The target was a plasmid stabilization protein from Flavobacteriales.

Target sequence: MEIVWSKEILRNYLGVLDYLFEHWSVKEIESFENTFDNLIARIKEHKEICPKSLLLNYRKCLIDKNNSLIYQEVNDVIFLIAIIDNKSLHQY

Starting nanobody, numbered sequentially: EVQVVESGGGLVQPGGSLRLSCAASGFTFSDILITMGWYRQAPGNQHERVAIIIYNGKTDYPDSVKGRFTISRDNAKNTGYLQMNSLKSEDTAVYYCATRVLRLRGGPPDYWGQGTQVTVSS

Here is the predicted structure of the unmutated complex.
Amino acid sequence: MEIVWSKEILRNYLGVLDYLFEHWSVKEIESFENTFDNLIARIKEHKEICPKSLLLNYRKCLIDKNNSLIYQEVNDVIFLIAIIDNKSLHQY
Amino acid sequence: EVQVVESGGGLVQPGGSLRLSCAASGFTFSDILITMGWYRQAPGNQHERVAIIIYNGKTDYPDSVKGRFTISRDNAKNTGYLQMNSLKSEDTAVYYCATRVLRLRGGPPDYWGQGTQVTVSS
């Protein structure tokens, strides 16, 4: 199962790291990265483990209390689409 | 294959200086080096992070080395450096470079080197 990052999720990921560095610590960065990696591993094992989003071609999974992952599976490729703030307005 | 190799360790007297290098290789053009960090382990202890530099150049150090150690990196060469000044006997350890890489086409994100010994002794 191949994982492909979009440019948008890359910016989202780096934005989370910047926030955690400025307002928290490297320990929180490490925790976020570990939680993200574990979620990706679970999705690779069970591509439909997360419920569908409001845009029905995408799936939405919690990463942590503040962040959710938006992804799509097409032909055994997992496309990572975005990381969104759980408390913000979004189309997913 | 992505590899990380440390160099520059050795024997130095208290108050001396050393510069460690961390050469990372095997990345593709789409890979992004997110963090580079230096860790050390003395016998009987766990790894201790002594420096980290993140993709935007920001750095962090624990109090035990702050002001004495400086991390930097040369993104064009995928090489990081740890400048260690005013070395003390308690700095004696194996020093490891560790990197986290975003692999846009998949792959493991974390890579560690094999370590380089630093010994501070008169």
């Amino acid at each position: 199962m191949e994982i492909v990052w979009s440019k948008e999720i890359l910016r989202n990921y780096l934005g989370v790291l910047d926030y955690l560095f400025e307002h928290w610590s490297v320990k929180e960065i490490e925790s976020f990265e570990n939680t993200f990696d574990n979620l990706i591993a679970r999705i690779k094992e069970h591509k439909e483990i997360c419920p569908k989003s409001l845009l029905l071609n995408y799936r939405k999974c919690l990463i942590d209390k503040n962040n959710s992952l938006i992804y799509q599976e097409v032909n055994d490729v997992i496309f990572l689409i975005a990381i969104i703030d759980n408390k913000s307005l979004h189309q997913y | 294959e992505v590899q990380v190799v440390e160099s520059g360790g050795g024997l130095v007297q208290p108050g001396g200086s050393l510069r460690l290098s961390c050469a990372a290789s095997g990345f593709t053009f789409s890979d992004i080096l997110i963090t580079m960090g230096w860790y050390r382990q003395a016998p009987g202890n766990q790894h201790e992070r002594v420096a980290i530099i993140i993709y935007n150049g920001k750095t962090d150090y624990p109090d035990s080395v702050k002001g004495r150690f400086t991390i930097s990196r040369d993104n064009a060469k995928n090489t990081g450096y740890l400048q260690m000044n005013s070395l003390k006997s308690e700095d004696t350890a194996v020093y490891y470079c560790a990197t986290r890489v975003l692999r846009l086409r998949g792959g493991p994100p974390d890579y560690w080197g094999q370590g380089t010994q630093v010994t501070v002794s008169s």

All structures here were predicted, and the binding outcomes were computed from them rather than measured.

## Mutant 1: Leu102Phe and Arg105Leu

Leu102Phe and Arg105Leu changed the binder's CDR3, where Leu102 had packed against target Trp5, Leu10 and Tyr13, and Arg105 had formed a salt bridge with target Glu2. The predicted effect on binding was strongly detrimental, so the starting design remained the incumbent. The mutant could not be placed reliably on the target, and neither replacement could be singled out.

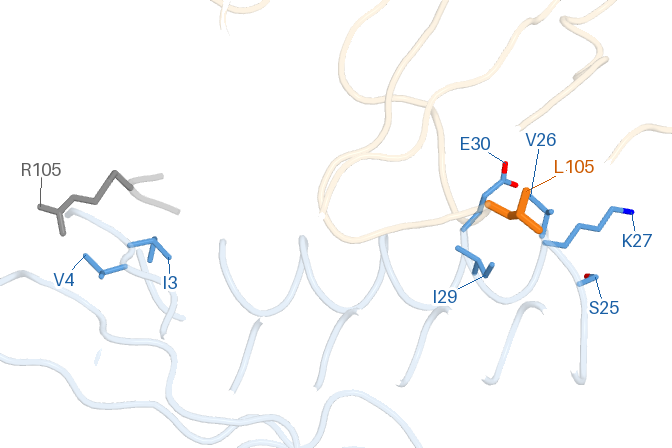
Arg105Leu laid onto the earlier design's pose, with the old side chain gray, the new one orange, and target residues including Ile3, Val4 and Glu30 blue. The close-ups each come from a single predicted structure, whose polar contacts are dashed; the description keeps to bonds found in a majority of the models.

## Mutant 2: Thr35His

Thr35His replaced a CDR1 threonine that had no consistent target contact. Against the incumbent, predicted binding was much stronger, and the replacement was kept. His35 hydrogen-bonded to target Glu33 and packed against it, although binder Tyr55 lost its hydrogen bond to the backbone of target Leu14. Histidine probably reached a carboxylate that threonine was too short to engage.

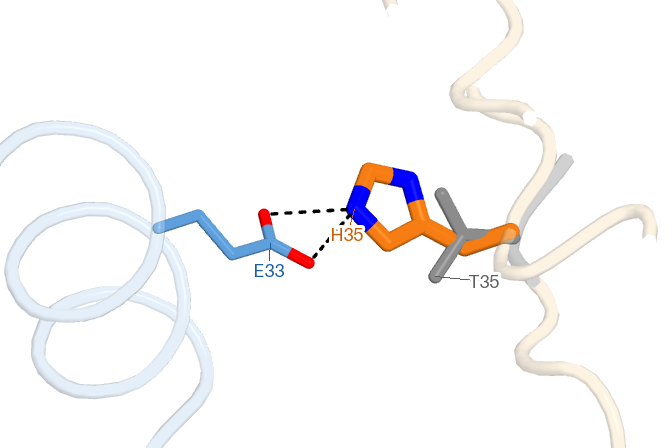
Thr35His with target Glu33.

## Mutant 3: Gly106Arg

Gly106Arg altered a CDR3 glycine whose backbone had hydrogen-bonded to that of target Ile3. Swapped into the incumbent, it left predicted binding about the same and was not kept. Arg106 made no consistent contact, suggesting that this backbone bond was dispensable.

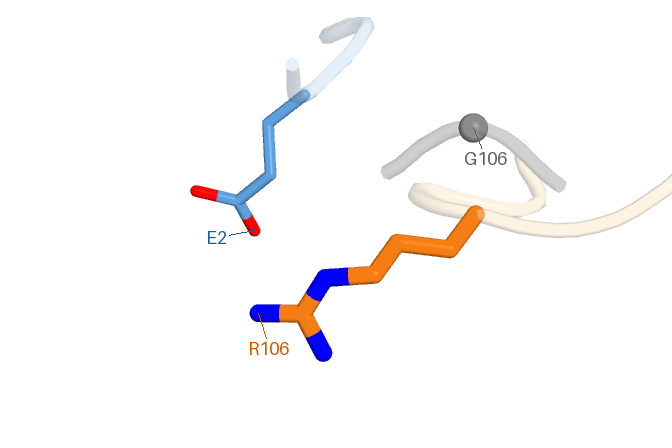
Gly106Arg with target Glu2, the old binder laid onto the new pose.

## Mutant 4: Arg100Asn and Leu102His

Arg100Asn and Leu102His both lay in CDR3. Arg100 had formed salt bridges with target Glu33 and Asp37 and a hydrogen bond with Tyr13, while Leu102 had rested on target Trp5 and Leu10. As a result of the pair, predicted affinity fell sharply, and both were discarded. No reliable binding pose emerged. Losing a positive charge, adding polarity at a hydrophobic patch, or both could have been responsible.

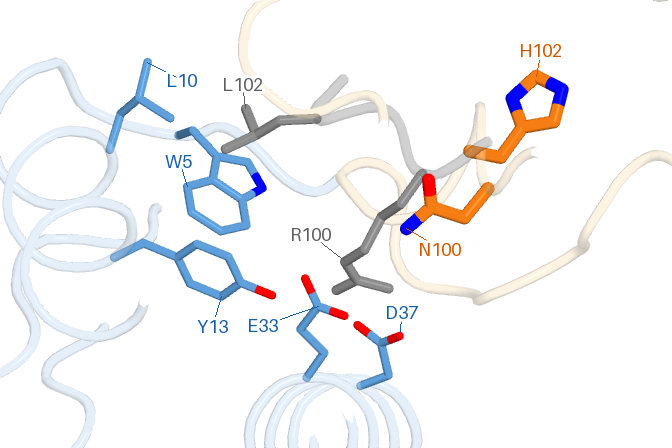
Arg100Asn and Leu102His with target Trp5, Leu10, Tyr13, Glu33 and Asp37.

## Mutant 5: His35Tyr

His35Tyr exchanged the CDR1 histidine that hydrogen-bonded to target Glu33. The effect on modelled binding was highly unfavorable, and His35 stayed. Tyr35 only grazed target Glu30 and Glu33, though binder Tyr55 regained its bond to the backbone of target Leu14. The larger ring probably could not position its hydroxyl to bond with Glu33.

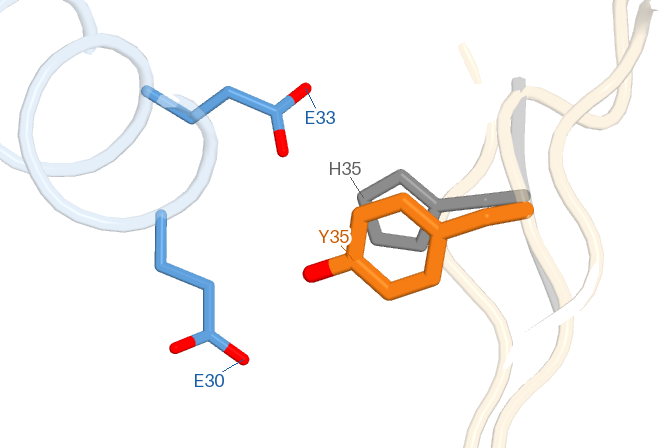
His35Tyr with target Glu30 and Glu33.

## Mutant 6: Arg100Met

Arg100Met removed the charged CDR3 group that engaged target Tyr13, Glu33 and Asp37. Compared with the incumbent, predicted binding was far weaker, so arginine was retained. Met100 still lay against Glu33, but the salt bridges and hydrogen bond were gone. A long side chain alone seemed insufficient at this acidic patch.

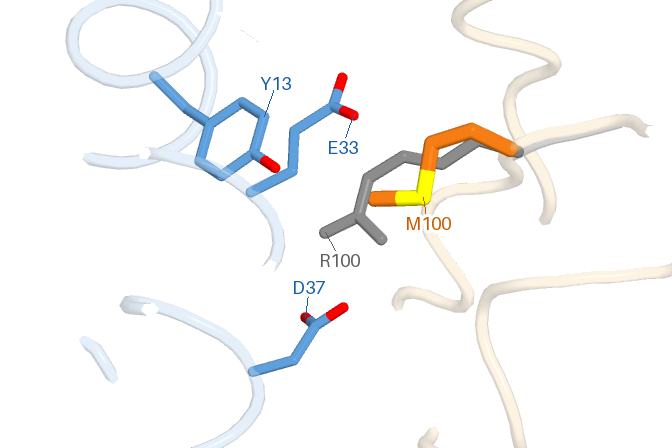
Arg100Met with target Tyr13, Glu33 and Asp37.

## Mutant 7: Gly106Tyr

Gly106Tyr put an aromatic ring at the CDR3 position that paired with the backbone of target Ile3. Introduced into the incumbent, it did not appreciably alter predicted binding and was set aside. Tyr106 kept the backbone bond and packed against target Ile3, Trp5 and Ile40, but binder Leu104 lost its packing on Trp5. The gain and loss may have cancelled.

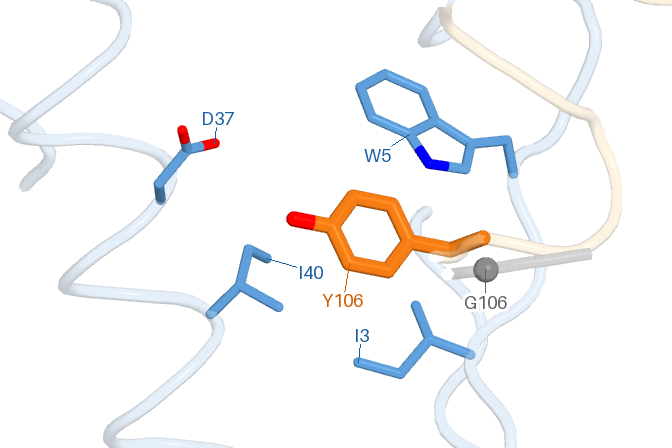
Gly106Tyr with target Ile3, Trp5, Asp37 and Ile40.

## Mutant 8: Lys58Arg

Lys58Arg changed a CDR2 lysine that lay against target Phe21 and formed a salt bridge with Glu22. Predicted affinity held, and lysine stayed. Arg58 made the same contacts, and binder Asp60 gained packing on Phe21. Either long, positive side chain appeared to serve.

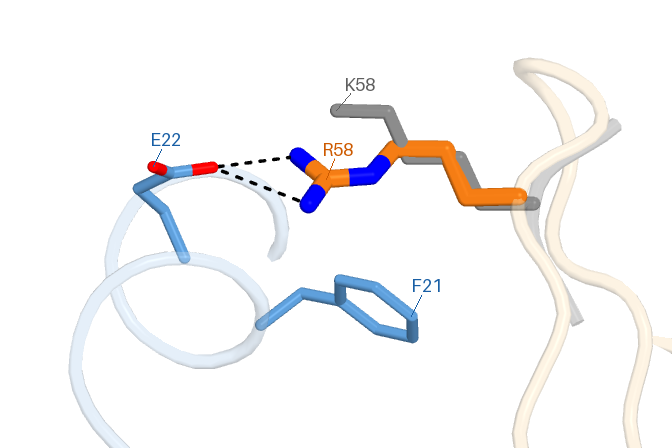
Lys58Arg with target Phe21 and Glu22.

## Mutant 9: Tyr55Thr and Gly106Met

Tyr55Thr in CDR2 was combined with Gly106Met in CDR3. Tyr55 had packed against target Leu14 and Asp18 and hydrogen-bonded to Asp18, while Gly106 had bonded to the backbone of target Ile3. The predicted effect on binding was severely detrimental, and neither was kept.

Thr55 had no consistent contact and Met106 only brushed Ile3. Elsewhere, binder Ile34 and Pro108 gained packing on target Tyr13 and Trp5, respectively, and binder Asp110 no longer sat near target Asp37. Since position 106 had tolerated other large residues, losing the tyrosine was the likelier cause, though this mutant did not isolate it.

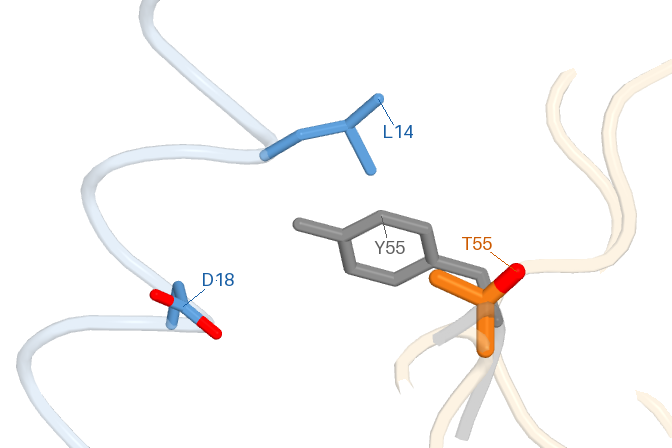
Tyr55Thr with target Leu14 and Asp18.

## Mutant 10: Leu102Ile

Leu102Ile reshaped the CDR3 side chain resting on target Trp5 and Leu10. Relative to the incumbent, predicted binding was stronger, and the replacement was carried forward. Ile102 touched the same residues, while binder Leu104 lost its packing on Trp5. The contacts did not explain the gain, although branching nearer the backbone may have suited the loop.

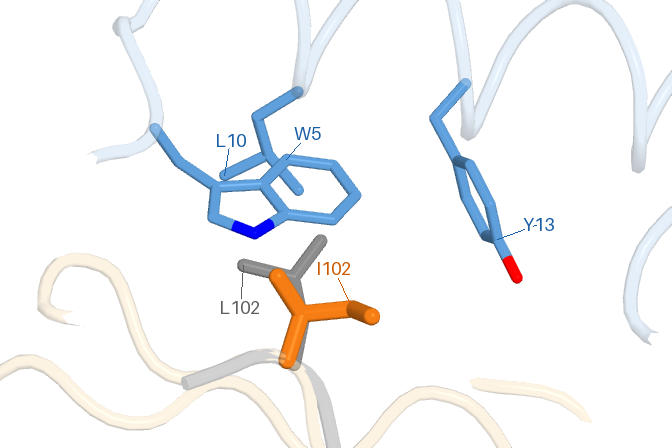
Leu102Ile with target Trp5, Leu10 and Tyr13.

## Mutant 11: Ile34Met and Asp60Leu

Ile34Met changed a CDR1 residue that skimmed target Tyr13, Leu14, Leu17 and Glu33, and Asp60Leu changed a CDR2 residue lying against target Val26. Swapped into the incumbent, the pair greatly impaired predicted binding and was dropped. Met34 packed against Leu14 and Leu17, and Leu60 against target Phe21 and Val26. Binder Ile32 and Leu104 also gained packing on target Leu10 and Trp5, respectively. These added contacts left the decline unexplained.

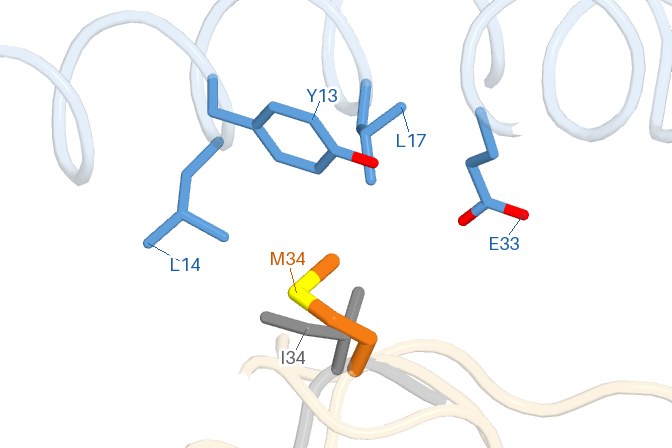
Ile34Met with target Tyr13, Leu14, Leu17 and Glu33.

## Mutant 12: Pro108Ala and Pro109Glu

Pro108Ala and Pro109Glu removed adjacent CDR3 prolines, the first without a consistent contact and the second just reaching target Asp37. As a result, predicted affinity increased, and both joined the incumbent. Ala108 lightly touched target Trp5 and Asp37, and Glu109 had no regular partner. Binder Ile32 gained packing on target Leu10, as did binder Ile102 on target Tyr13. A less constrained loop may have settled more snugly, but neither replacement could be credited alone.

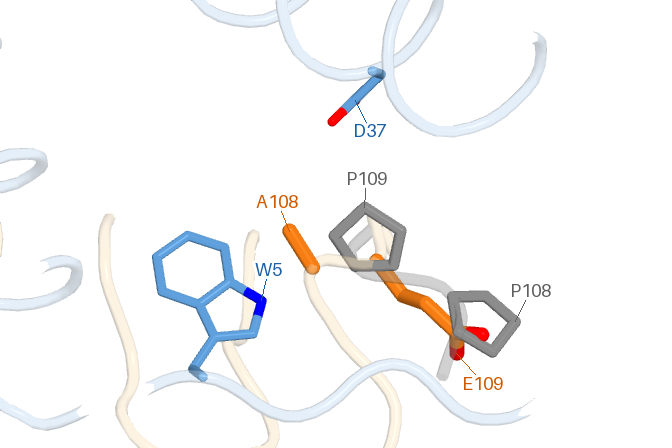
Pro108Ala and Pro109Glu with target Trp5 and Asp37, the old binder laid onto the new pose.

## Mutant 13: His35Arg

His35Arg replaced the CDR1 ring that packed against target Glu33 and hydrogen-bonded to it. The effect on computed binding was detrimental, and histidine remained. Arg35 formed a salt bridge with Glu33 but lost the packing. Taken with threonine and tyrosine, this suggested that histidine's size and bonding geometry mattered more than charge.

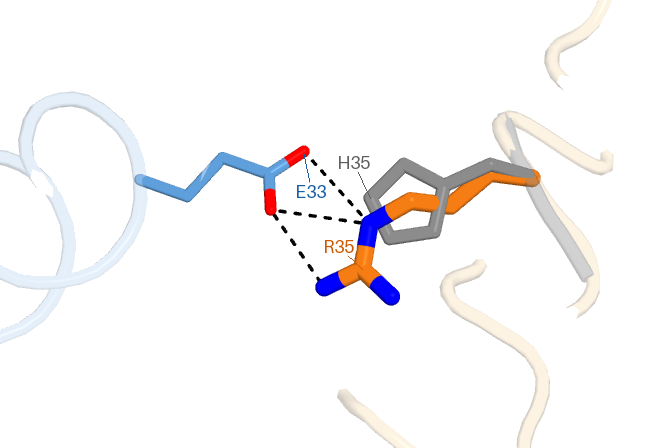
His35Arg with target Glu33.

## Mutant 14: Tyr55Met

Tyr55Met exchanged the CDR2 tyrosine that contacted target Leu14 and Asp18. Against the incumbent, predicted binding was weaker, so tyrosine stayed. Met55 still touched Leu14 but lost both the packing and the hydrogen bond with Asp18. The site apparently favored hydrophobic bulk combined with a polar tip.

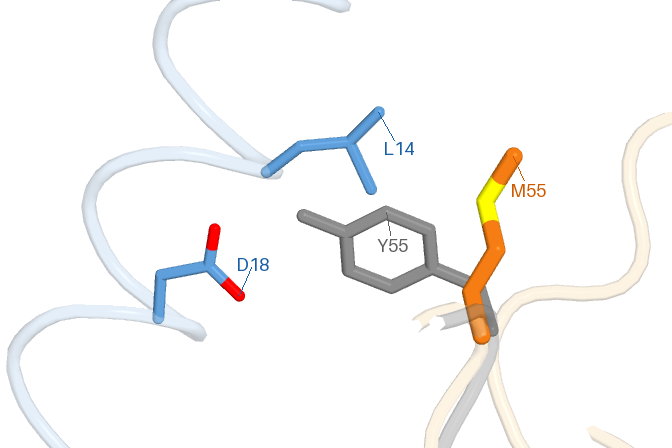
Tyr55Met with target Leu14 and Asp18.

## Mutant 15: Asp60Ile

Asp60Ile made the CDR2 residue beside target Val26 hydrophobic. Placed in the incumbent, it impaired modelled binding and was discarded. Ile60 packed against target Phe21 as well as Val26, so the contacts did not account for the loss. As in the mutant carrying Leu60, extra hydrophobic contact came without a predicted benefit.

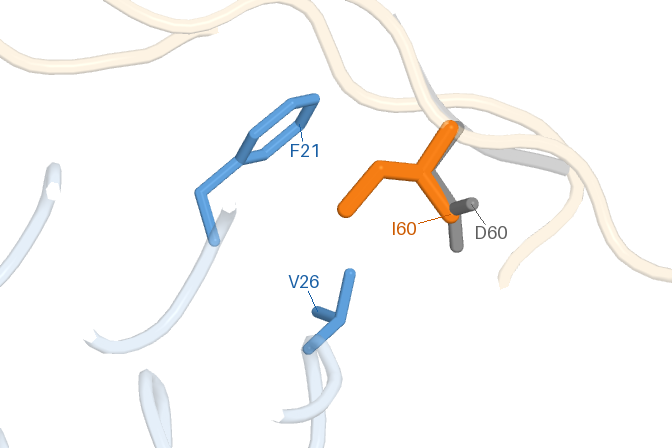
Asp60Ile with target Phe21 and Val26.

## Mutant 16: Lys58Arg

Lys58Arg recurred on the updated incumbent, whose CDR2 lysine still contacted target Phe21 and Glu22. With this replacement, expected affinity held steady, and lysine was retained. Arg58 reproduced the packing and salt bridge, again suggesting that the two were interchangeable.

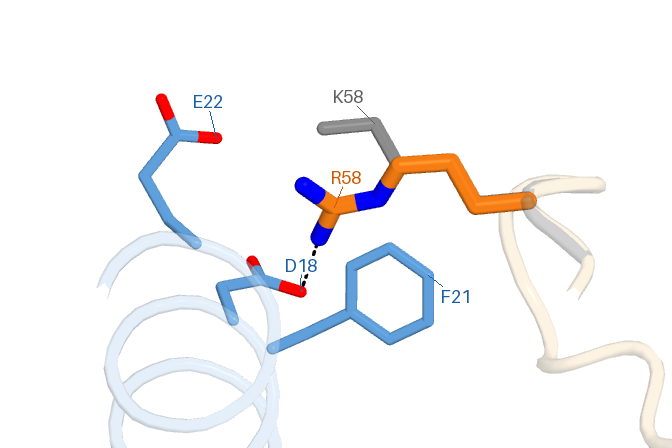
Lys58Arg with target Asp18, Phe21 and Glu22.

## Mutant 17: Asp110Tyr

Asp110Tyr removed a negative charge in CDR3 that sat near the likewise negative target Asp37. The predicted effect on binding was neutral, and the incumbent stood. Tyr110 packed against target Glu33 and hydrogen-bonded to it, binder Tyr39 gained a hydrogen bond to target Glu30, and binder Leu104 regained packing on target Trp5. Why these contacts brought no gain was unclear.

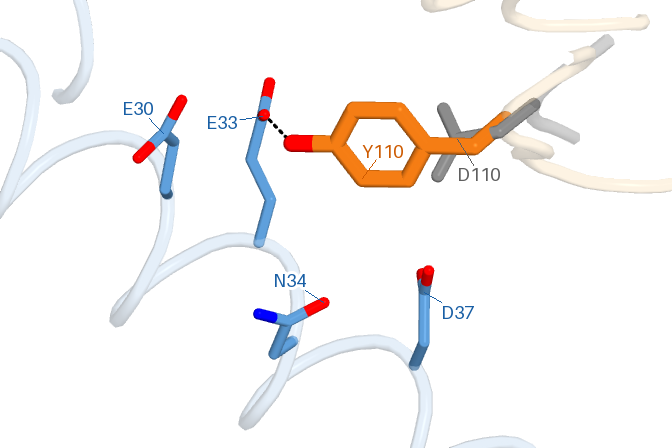
Asp110Tyr with target Glu30, Glu33, Asn34 and Asp37.

## What the predictions favored

The best design carried Thr35His, Leu102Ile, Pro108Ala and Pro109Glu. It was predicted to bind far better than the start, with a confidently modelled interface.

Final sequence: EVQVVESGGGLVQPGGSLRLSCAASGFTFSDILIHMGWYRQAPGNQHERVAIIIYNGKTDYPDSVKGRFTISRDNAKNTGYLQMNSLKSEDTAVYYCATRVIRLRGGAEDYWGQGTQVTVSS

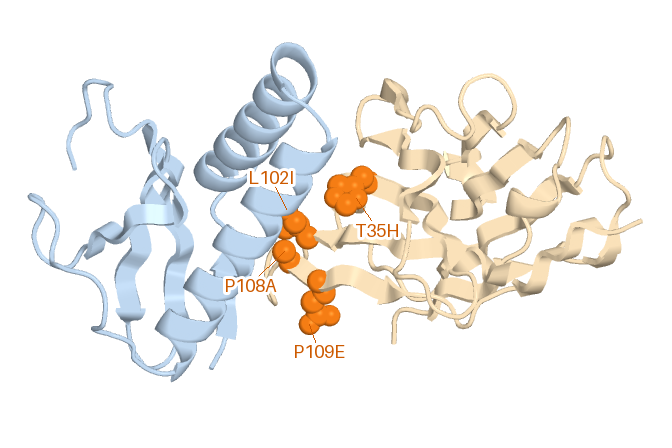
The final complex, with the target pale blue, the binder pale orange, and side chains that differ from the start as orange spheres.

The predictions favored well-fitted polar partners for the target's acidic helical surface: binder His35 for Glu33, Arg100 for Glu33 and Asp37, Tyr55 for Asp18 and nearby Leu14, and lysine or arginine at 58 for Glu22. Beside target Trp5, they preferred isoleucine to leucine at binder position 102, and further along the loop they preferred alanine and glutamate together to the prolines at 108 and 109.

Other contacts persisted without being tested individually. Binder Ile32, Ile52 and Ile54 covered target Leu10, Val26 and Phe21, respectively. Binder Arg49 in the framework and Arg105 formed salt bridges with target Glu30 and Glu2, while binder Asn56 and Leu104 hydrogen-bonded to target Asp18 and the Trp5 backbone.

The predictions argued against threonine, tyrosine or arginine at binder position 35, methionine at 55 or 100, and isoleucine at 60. Phenylalanine or histidine at 102 and leucine at 60 were suspect, but appeared only in double mutants. Positions 106 and 110 tolerated single replacements without benefit, and added contact alone was a poor guide to predicted affinity.